An aspartate in a loop of the target, a DUF7344 domain-containing protein from Natronomonas salina, lies against the third heavy-chain loop of the starting antibody Fv, where arginines meet its negative charge. Every structure here is a model, and each outcome reflects a calculation of the interface, not an experiment.

Target sequence: MARVDYLDEILHALADQQRRYALYYLQEADDEVDVESLVRQVDAWTTGKPVADLTDDELQPLLVEFRHNHLEALREAGCIEYDERSGVVRYRDPPRILEAVLNVLAPIEHPERN

Starting Fv: VH: QVQLVQSGAEVKKPGASVKVSCKASGYKSKVKYISWVRQAPGQGIEWMGWIDLEDGETNYAQKVQGRVTMTTDRSTSTAYMDLRSLRSDDTAVYYCARLRMVDYYGTLGYLTLSVWGQGTTVTVSS VL: DVVMTQSPLSLPVTLGQPASISCRSSQSLVDSHGFNNLNWFQQRPGQSPRRLIYKAYVLSSGVPDRFSGSGSGTDFTLKISRVEAEDVGFYYCMQGVQFPLTFGGGTKVEIK

Folding the sequences together gives this model.
Amino acid sequence: MARVDYLDEILHALADQQRRYALYYLQEADDEVDVESLVRQVDAWTTGKPVADLTDDELQPLLVEFRHNHLEALREAGCIEYDERSGVVRYRDPPRILEAVLNVLAPIEHPERN
Amino acid sequence: QVQLVQSGAEVKKPGASVKVSCKASGYKSKVKYISWVRQAPGQGIEWMGWIDLEDGETNYAQKVQGRVTMTTDRSTSTAYMDLRSLRSDDTAVYYCARLRMVDYYGTLGYLTLSVWGQGTTVTVSS
Amino acid sequence: DVVMTQSPLSLPVTLGQPASISCRSSQSLVDSHGFNNLNWFQQRPGQSPRRLIYKAYVLSSGVPDRFSGSGSGTDFTLKISRVEAEDVGFYYCMQGVQFPLTFGGGTKVEIK
Repeated sequence: MARVDYLDEILHALADQQRRYALYYLQEADDEVDVESLVRQVDAWTTGKPVADLTDDELQPLLVEFRHNHLEALREAGCIEYDERSGVVRYRDPPRILEAVLNVLAPIEHPERN
Repeated sequence: QVQLVQSGAEVKKPGASVKVSCKASGYKSKVKYISWVRQAPGQGIEWMGWIDLEDGETNYAQKVQGRVTMTTDRSTSTAYMDLRSLRSDDTAVYYCARLRMVDYYGTLGYLTLSVWGQGTTVTVSS
Repeated sequence: DVVMTQSPLSLPVTLGQPASISCRSSQSLVDSHGFNNLNWFQQRPGQSPRRLIYKAYVLSSGVPDRFSGSGSGTDFTLKISRVEAEDVGFYYCMQGVQFPLTFGGGTKVEIK
């Protein structure tokens, strides 16, 4: 909630389209999400291609990028937990300002918007 | 992981009542809304209503209004559905499901039933 | 109330072949934010339903990518690119725009 002292980290997390897409997917999840499902959906939204078009070989470098860049930025912003052993991501106690920004942006940019 | 665990099967006579429980548990944030649906043998799925587990607010489907009462036990995160004046056509599997009312900044977005309980068979027969 | 109509009611399929299920609503499922609010559920024999797809296109976590959703407005399709034995069961669409929540009549998928 009161994450004012993390404002720069929150804005950094939001400054990337793939991180915003990941947050939209996580916002909509009921519980923990496996990182593979997350990355496949974000890639599908980013590329405009079906989730099924992403082969396992193409997925691996994307998973590496997510783990080392995007998930870390999201963790530093205080909106996710990531369990590297099990490969699951939890959307947990996100800062209110982060959710407020996402709620303003989603009607404008969410890739499933008609 | 959010799990919804329901009470066991019930056999009732016409005119009786039944109370089905649905306990929400899991790691993530607390479940706020539970919706109840039912599925009669050989028929589709019929929505019965929802309850807010935080404040007990309810919304009932018109077909069952007057016969259904949904309640909550906040201390155990358990929803209850009490259906009275049972008839043979109330024979069904009753499900609770996590209702998500996704709101995009003051505007109701979409509705979904994201996690379902295992179901409770209620048989109403003489 | 929004009326949901599914077809076919019964869909015999051959393992490894594609399958397609249609769902039509009596009114648009596009919400004020432009999202198509259609849900797809799978109910395997003897099991409770599970959500496969929400907002017409988005796979729930853990759902195989051989499932996909398409369509918009009032006409929607669930596709299984290559049917597996575990895909046998009933499939239901549900509109997510207003109460009462309403479901299609279901489609039984079975192996020939």

The prefixes H: and L: mark the antibody's heavy and light chains, and residues without a prefix, such as that aspartate, Asp30, belong to the target. Numbering runs sequentially along each chain. Each round mutates the parent, meaning the best design so far.

## Round 1: H:S114R and L:F35Y

H:Ser114 in CDR-H3 hydrogen-bonds to Asp30, while L:Phe35 in CDR-L1 rests against His110, Glu112 and Arg113. With arginine and tyrosine in their respective places, predicted affinity decreases sharply, and the parent stays.

The variant cannot be placed reliably on the target. Arginine complements aspartate in charge, but it may be too long for a space that suits serine. The added hydroxyl at L:35 could also be responsible.

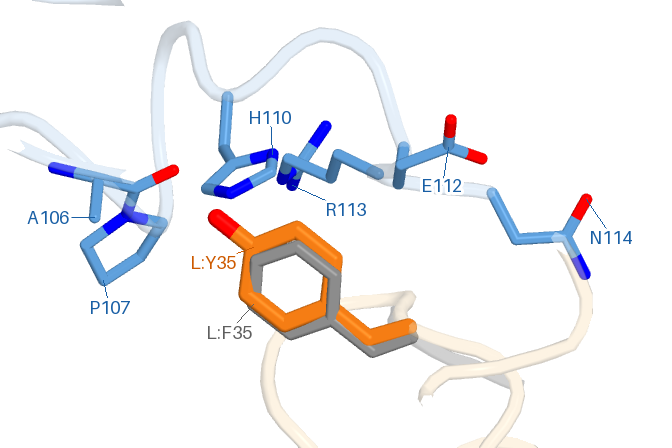
L:F35Y laid onto the parent's pose, with the old side chain gray, the new one orange and target residues, including His110, Glu112 and Arg113, blue. Throughout, dashed lines are the polar contacts of just the one model drawn; some don't hold up in repeat predictions, and the text doesn't count them.

## Round 2: L:H33F

L:His33 in CDR-L1 lies against Pro107 and hydrogen-bonds through its backbone to Arg113. Phenylalanine makes the modelled interaction stronger, and this variant becomes the parent.

Both contacts survive, and a nonpolar ring probably suits the proline's hydrocarbon surface better than imidazole does. Elsewhere, H:Arg100 shifts its salt bridge from Asp30 to Glu28.

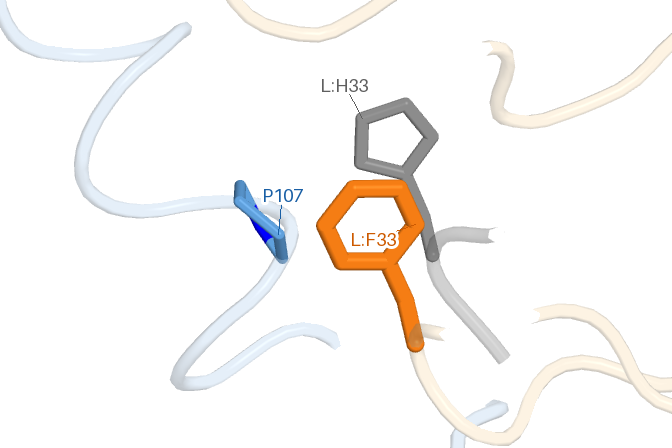
L:H33F beside target Pro107.

## Round 3: H:Y105F, L:L59F, L:S60G and L:S61I

H:Tyr105 in CDR-H3 contacts Val104. In CDR-L2, L:Leu59, L:Ser60 and L:Ser61 all graze Tyr25, with L:Leu59 also near Gln41 and L:Ser61 near Glu32 and Val33. Predicted binding is greatly reduced, so none of the mutations is kept.

No dependable complex emerges. Larger side chains at L:59 and L:61 may crowd the surface around Tyr25, but the four effects cannot be separated.

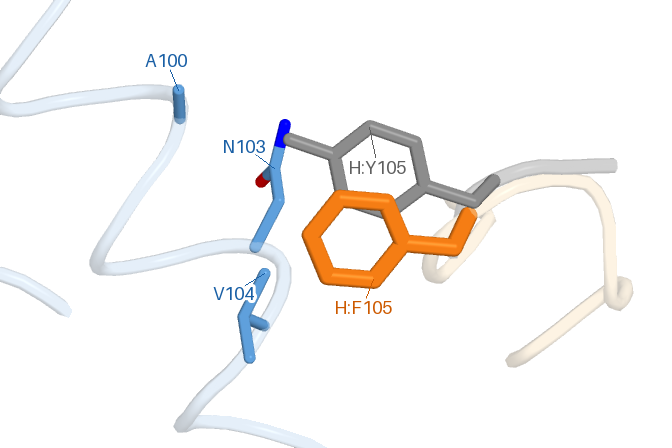
H:Y105F laid onto the parent's pose near target Ala100, Asn103 and Val104.

## Round 4: H:Y27D and H:S29G

In CDR-H1, H:Tyr27 leans on Arg92, and H:Ser29 has no lasting partner. Predicted binding is essentially unchanged, and the parent is retained.

Neither new residue holds a contact, so the aspartate forms no steady salt bridge with Arg92. The tyrosine's packing appears to contribute little in this parent.

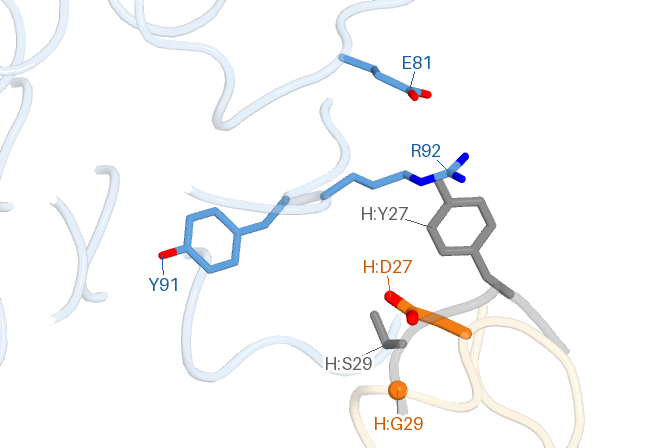
H:Y27D and H:S29G with target Glu81, Tyr91 and Arg92.

## Round 5: H:K28T and H:T58S

Neither H:Lys28 in CDR-H1 nor H:Thr58 in CDR-H2 is in steady contact with the target. When both are replaced, predicted affinity increases, and the pair is carried forward.

The new residues also stay clear of the target. However, H:Tyr27 gains a hydrogen bond to the Asp93 backbone, the H:Gln1 backbone bonds to Asp31, and L:Arg51 forms a salt bridge with Glu28. The benefit is presumably indirect and cannot be assigned to either mutation.

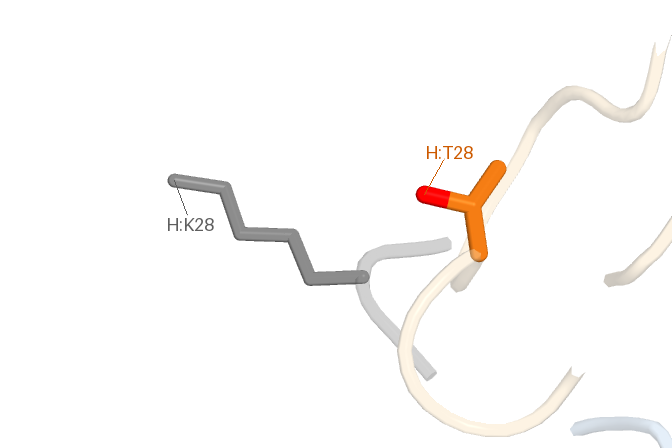
H:K28T, with the old binder laid onto the new pose and no target residue close enough to draw.

## Round 6: H:Y105E and H:S114F

These mutations replace the CDR-H3 tyrosine lying against Val104 and the serine bonded to Asp30. The modelled interaction gets much weaker, and both are discarded.

The model finds no convincing binding mode. Glutamate is a poor partner for valine, and phenylalanine cannot replace serine's hydrogen bond. As in round 1, bulk at H:114 is a suspect, though it is never tested alone.

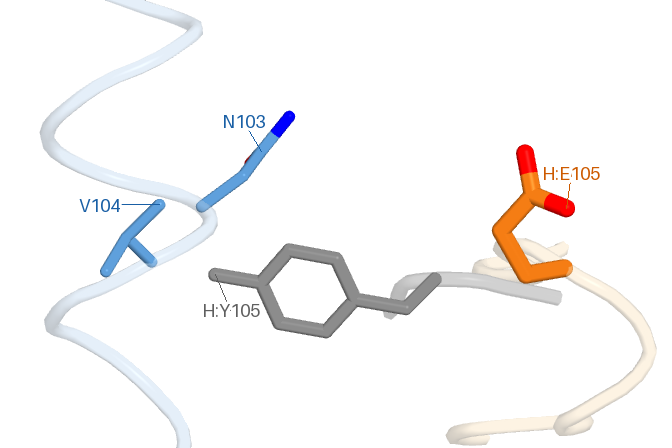
H:Y105E laid onto the parent's pose beside target Asn103 and Val104.

## Round 7: H:V31N

H:Val31 in CDR-H1 has no persistent target contact. Asparagine here reduces predicted binding, leaving the parent in place.

The new side chain finds no partner either. H:Tyr27 picks up Arg90, but the hydrogen bonds from H:Gln1 to Asp31, H:Tyr27 to Asp93 and H:Lys30 to Ala29 disappear. This suggests that the mutation alters how the loop sits.

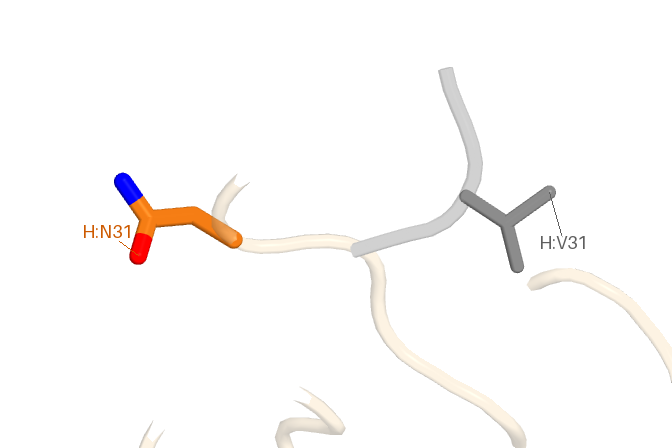
H:V31N, with the old binder laid onto the new pose and no target residue within drawing range.

## Round 8: L:Y57A

L:Tyr57 in CDR-L2 covers Glu112 and makes a backbone hydrogen bond to Asn114. On shortening it to alanine, predicted affinity decreases, and the mutation is set aside.

Alanine only brushes Glu112, the Asn114 bond is gone, and L:Asn36 loses its hydrogen bond to Glu112. In this parent, the ring seems to help hold the target's C-terminal tail.

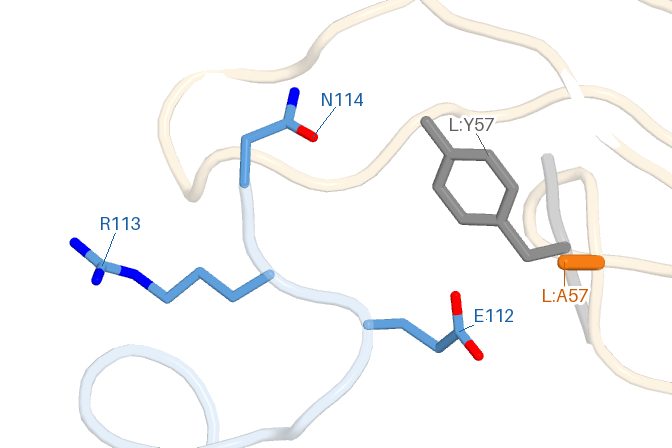
L:Y57A beside target Glu112, Arg113 and Asn114.

## Round 9: H:K30V, H:Y105F, H:Y110L and L:Y57Q

H:Lys30 in CDR-H1 hydrogen-bonds to the backbone of Leu26 and Ala29, and H:Tyr110 in CDR-H3 both contacts and hydrogen-bonds to Glu28. H:Tyr105 meets Val104, and L:Tyr57 meets Glu112 and Asn114. A large drop in predicted affinity follows, so the parent stands.

The variant has no trustworthy docked position. Valine and leucine cannot make the side-chain hydrogen bonds they displace, which may matter, but no single mutation can be blamed.

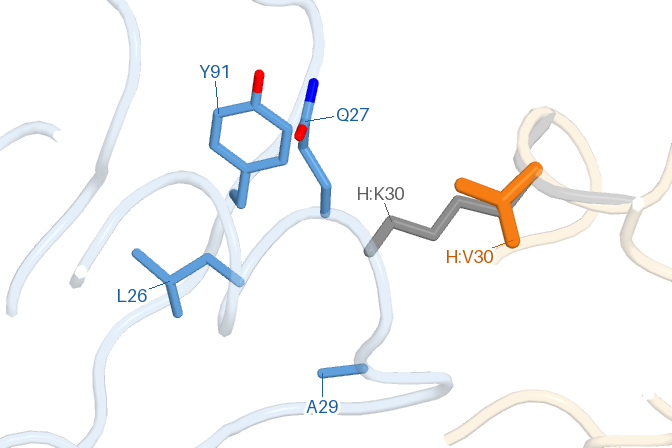
H:K30V laid onto the parent's pose among target Leu26, Gln27, Ala29 and Tyr91.

## Round 10: L:Y54L

L:Tyr54, a framework residue just before CDR-L2, presses against Glu28. With leucine, the modelled interaction gets weaker, and the parent is kept.

Leucine still reaches Glu28, so the local contact does not explain the result. The cost may lie in wider shifts: H:Tyr104 leaves Ala106, and L:Asn36 loses its bond to Glu112.

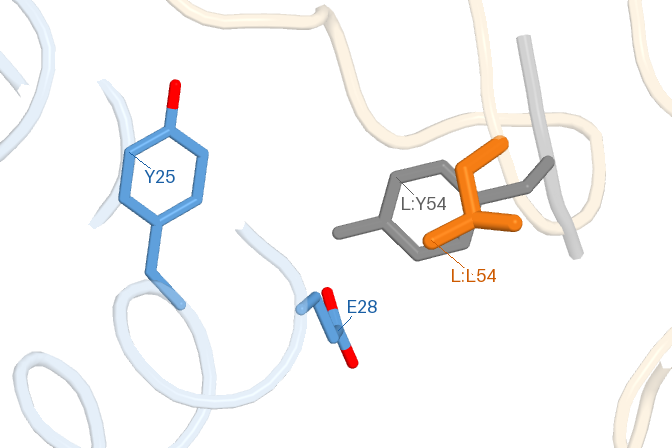
L:Y54L with target Tyr25 and Glu28.

## Round 11: H:V31N, H:Y110E, L:Y54L and L:S60A

H:Tyr110 and L:Tyr54 both contact Glu28, the former with a hydrogen bond. L:Ser60 skims Tyr25, and H:Val31 has no steady partner. Predicted binding is improved, and all four mutations enter the parent.

H:Asn31 lightly touches Asp30, L:Leu54 stays against Glu28, and L:Ala60 remains at the edge of Tyr25. H:Glu110 puts a negative charge near Glu28, which would ordinarily be unfavorable. These contacts do not explain the gain, although the heavy chain's N-terminus resettles on Asp31 and Glu32. H:V31N and L:Y54L each lowered predicted affinity alone, so their effects may depend on context or be outweighed by the other mutations.

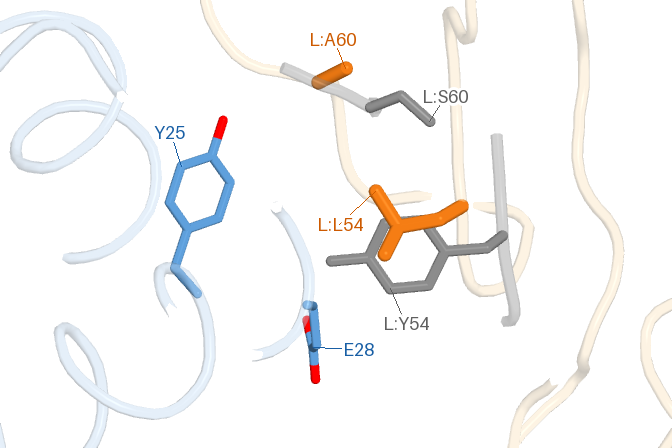
L:Y54L and L:S60A with target Tyr25 and Glu28.

## Round 12: H:Y104F

H:Tyr104 in CDR-H3 lies across Asn103, Ala106 and Pro107. Removing its hydroxyl greatly weakens the modelled interaction, and the tyrosine stays.

The model no longer settles on a credible complex. The parent shows no hydrogen bond from this hydroxyl to the target, so the contacts leave the size of the loss unexplained.

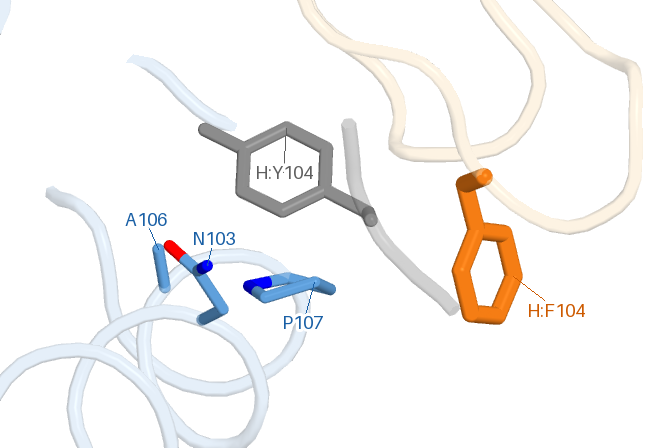
H:Y104F laid onto the parent's pose against target Asn103, Ala106 and Pro107.

## Round 13: L:S61Y

L:Ser61 now contacts Val33, hydrogen-bonds to the side chain and backbone of Asp34, and bonds through its own backbone to Tyr25. Predicted affinity decreases steeply with tyrosine, which is not adopted.

The new residue keeps the Asp34 bonds and reaches Ser37, but the Tyr25 bond is lost. H:Tyr27 and H:Val115 also lose contacts with Asp31, and H:Arg100 no longer rests on Asp30. The ring probably nudges the antibody out of position, consistent with the result for the isoleucine-containing variant in round 3.

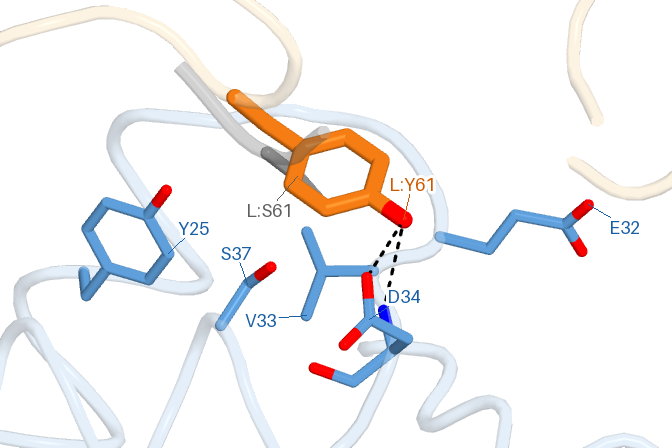
L:S61Y among target Tyr25, Glu32, Val33, Asp34 and Ser37.

## Round 14: H:T112S and L:Y57A

H:Thr112 in CDR-H3 makes no steady target contact. L:Tyr57 lies on Glu112, now without the Asn114 bond it had in round 8. The modelled interaction gets stronger, and both mutations are kept.

H:Ser112 stays off the target, and L:Ala57 scarcely reaches Glu112. L:Lys55 now lies against that glutamate, while H:Tyr27 trades its bond to Asp31 for packing and a hydrogen bond at Tyr91. The ring at L:57 may be more dispensable in this parent, or H:T112S may offset its loss.

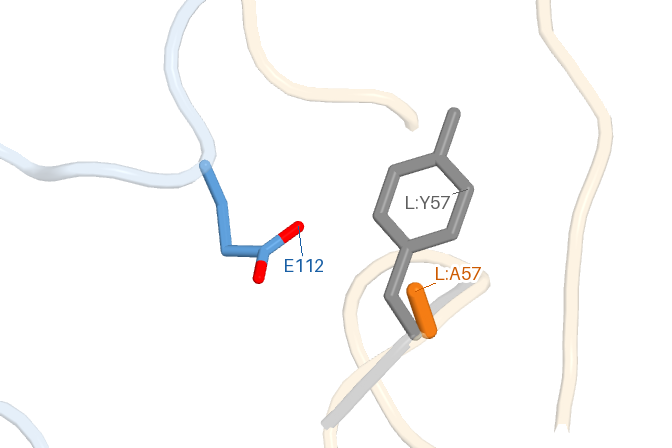
L:Y57A beside target Glu112.

## Round 15: L:L54R and L:V58K

L:Leu54 touches Glu28, and L:Val58 in CDR-L2 nestles among Tyr25, Gln41, Trp45 and Glu112. Predicted binding is severely reduced, and the parent is unchanged.

No well-defined complex is obtained, despite the acidic partners nearby. Lysine at L:58 would put a long, charged side chain into a largely aromatic niche, a plausible cause, though arginine at L:54 may also fit poorly.

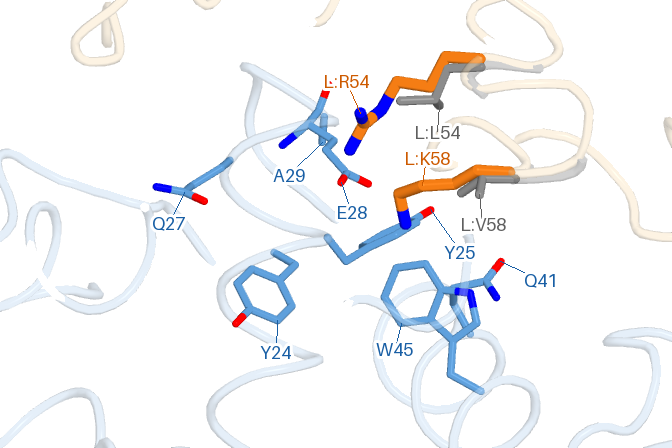
L:V58K and L:L54R laid onto the parent's pose near target Tyr25, Glu28, Gln41 and Trp45.

The best design overall is the one from round 14, with a confidently modelled interface and much higher predicted affinity than the start. It carries H:K28T, H:V31N, H:T58S, H:Y110E, H:T112S, L:H33F, L:Y54L, L:Y57A and L:S60A.

Final Fv: VH: QVQLVQSGAEVKKPGASVKVSCKASGYTSKNKYISWVRQAPGQGIEWMGWIDLEDGESNYAQKVQGRVTMTTDRSTSTAYMDLRSLRSDDTAVYYCARLRMVDYYGTLGELSLSVWGQGTTVTVSS VL: DVVMTQSPLSLPVTLGQPASISCRSSQSLVDSFGFNNLNWFQQRPGQSPRRLILKAAVLASGVPDRFSGSGSGTDFTLKISRVEAEDVGFYYCMQGVQFPLTFGGGTKVEIK

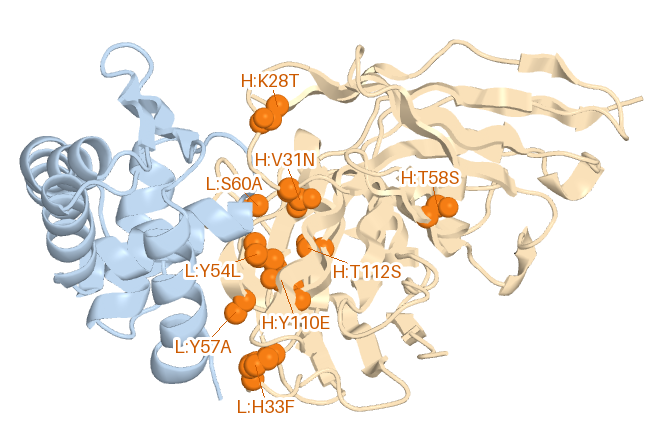
The whole final complex, with the target pale blue, the binder pale orange and side chains that differ from the start as orange spheres.

The predictions favor a binder that meets the target's acidic stretch with well-placed basic and small polar residues: H:Arg98 and H:Ser114 at Asp30, L:Lys55 at Glu28, and H:Arg100 alongside both. They also favor rings on the Asn103 to Pro107 surface and the tail beyond it. Phenylalanine at L:33 and tyrosine at H:104 are supported by single mutations, whereas H:Tyr105 and L:Phe35 were changed only in combinations. Around Tyr25, the models favor a compact nonpolar L:Val58 beside Trp45 and a small L:Ser61 bonded to Asp34.

The clearest changes to avoid are bulk at L:61 and loss of the H:104 hydroxyl. Large residues at H:114 and positive charges at L:54 and L:58 are also suspect, even with acidic target residues close by. Mutations at H:31, L:54 and L:57 need judging in context, since substitutions that reduce predicted binding alone can belong to a combination that improves it.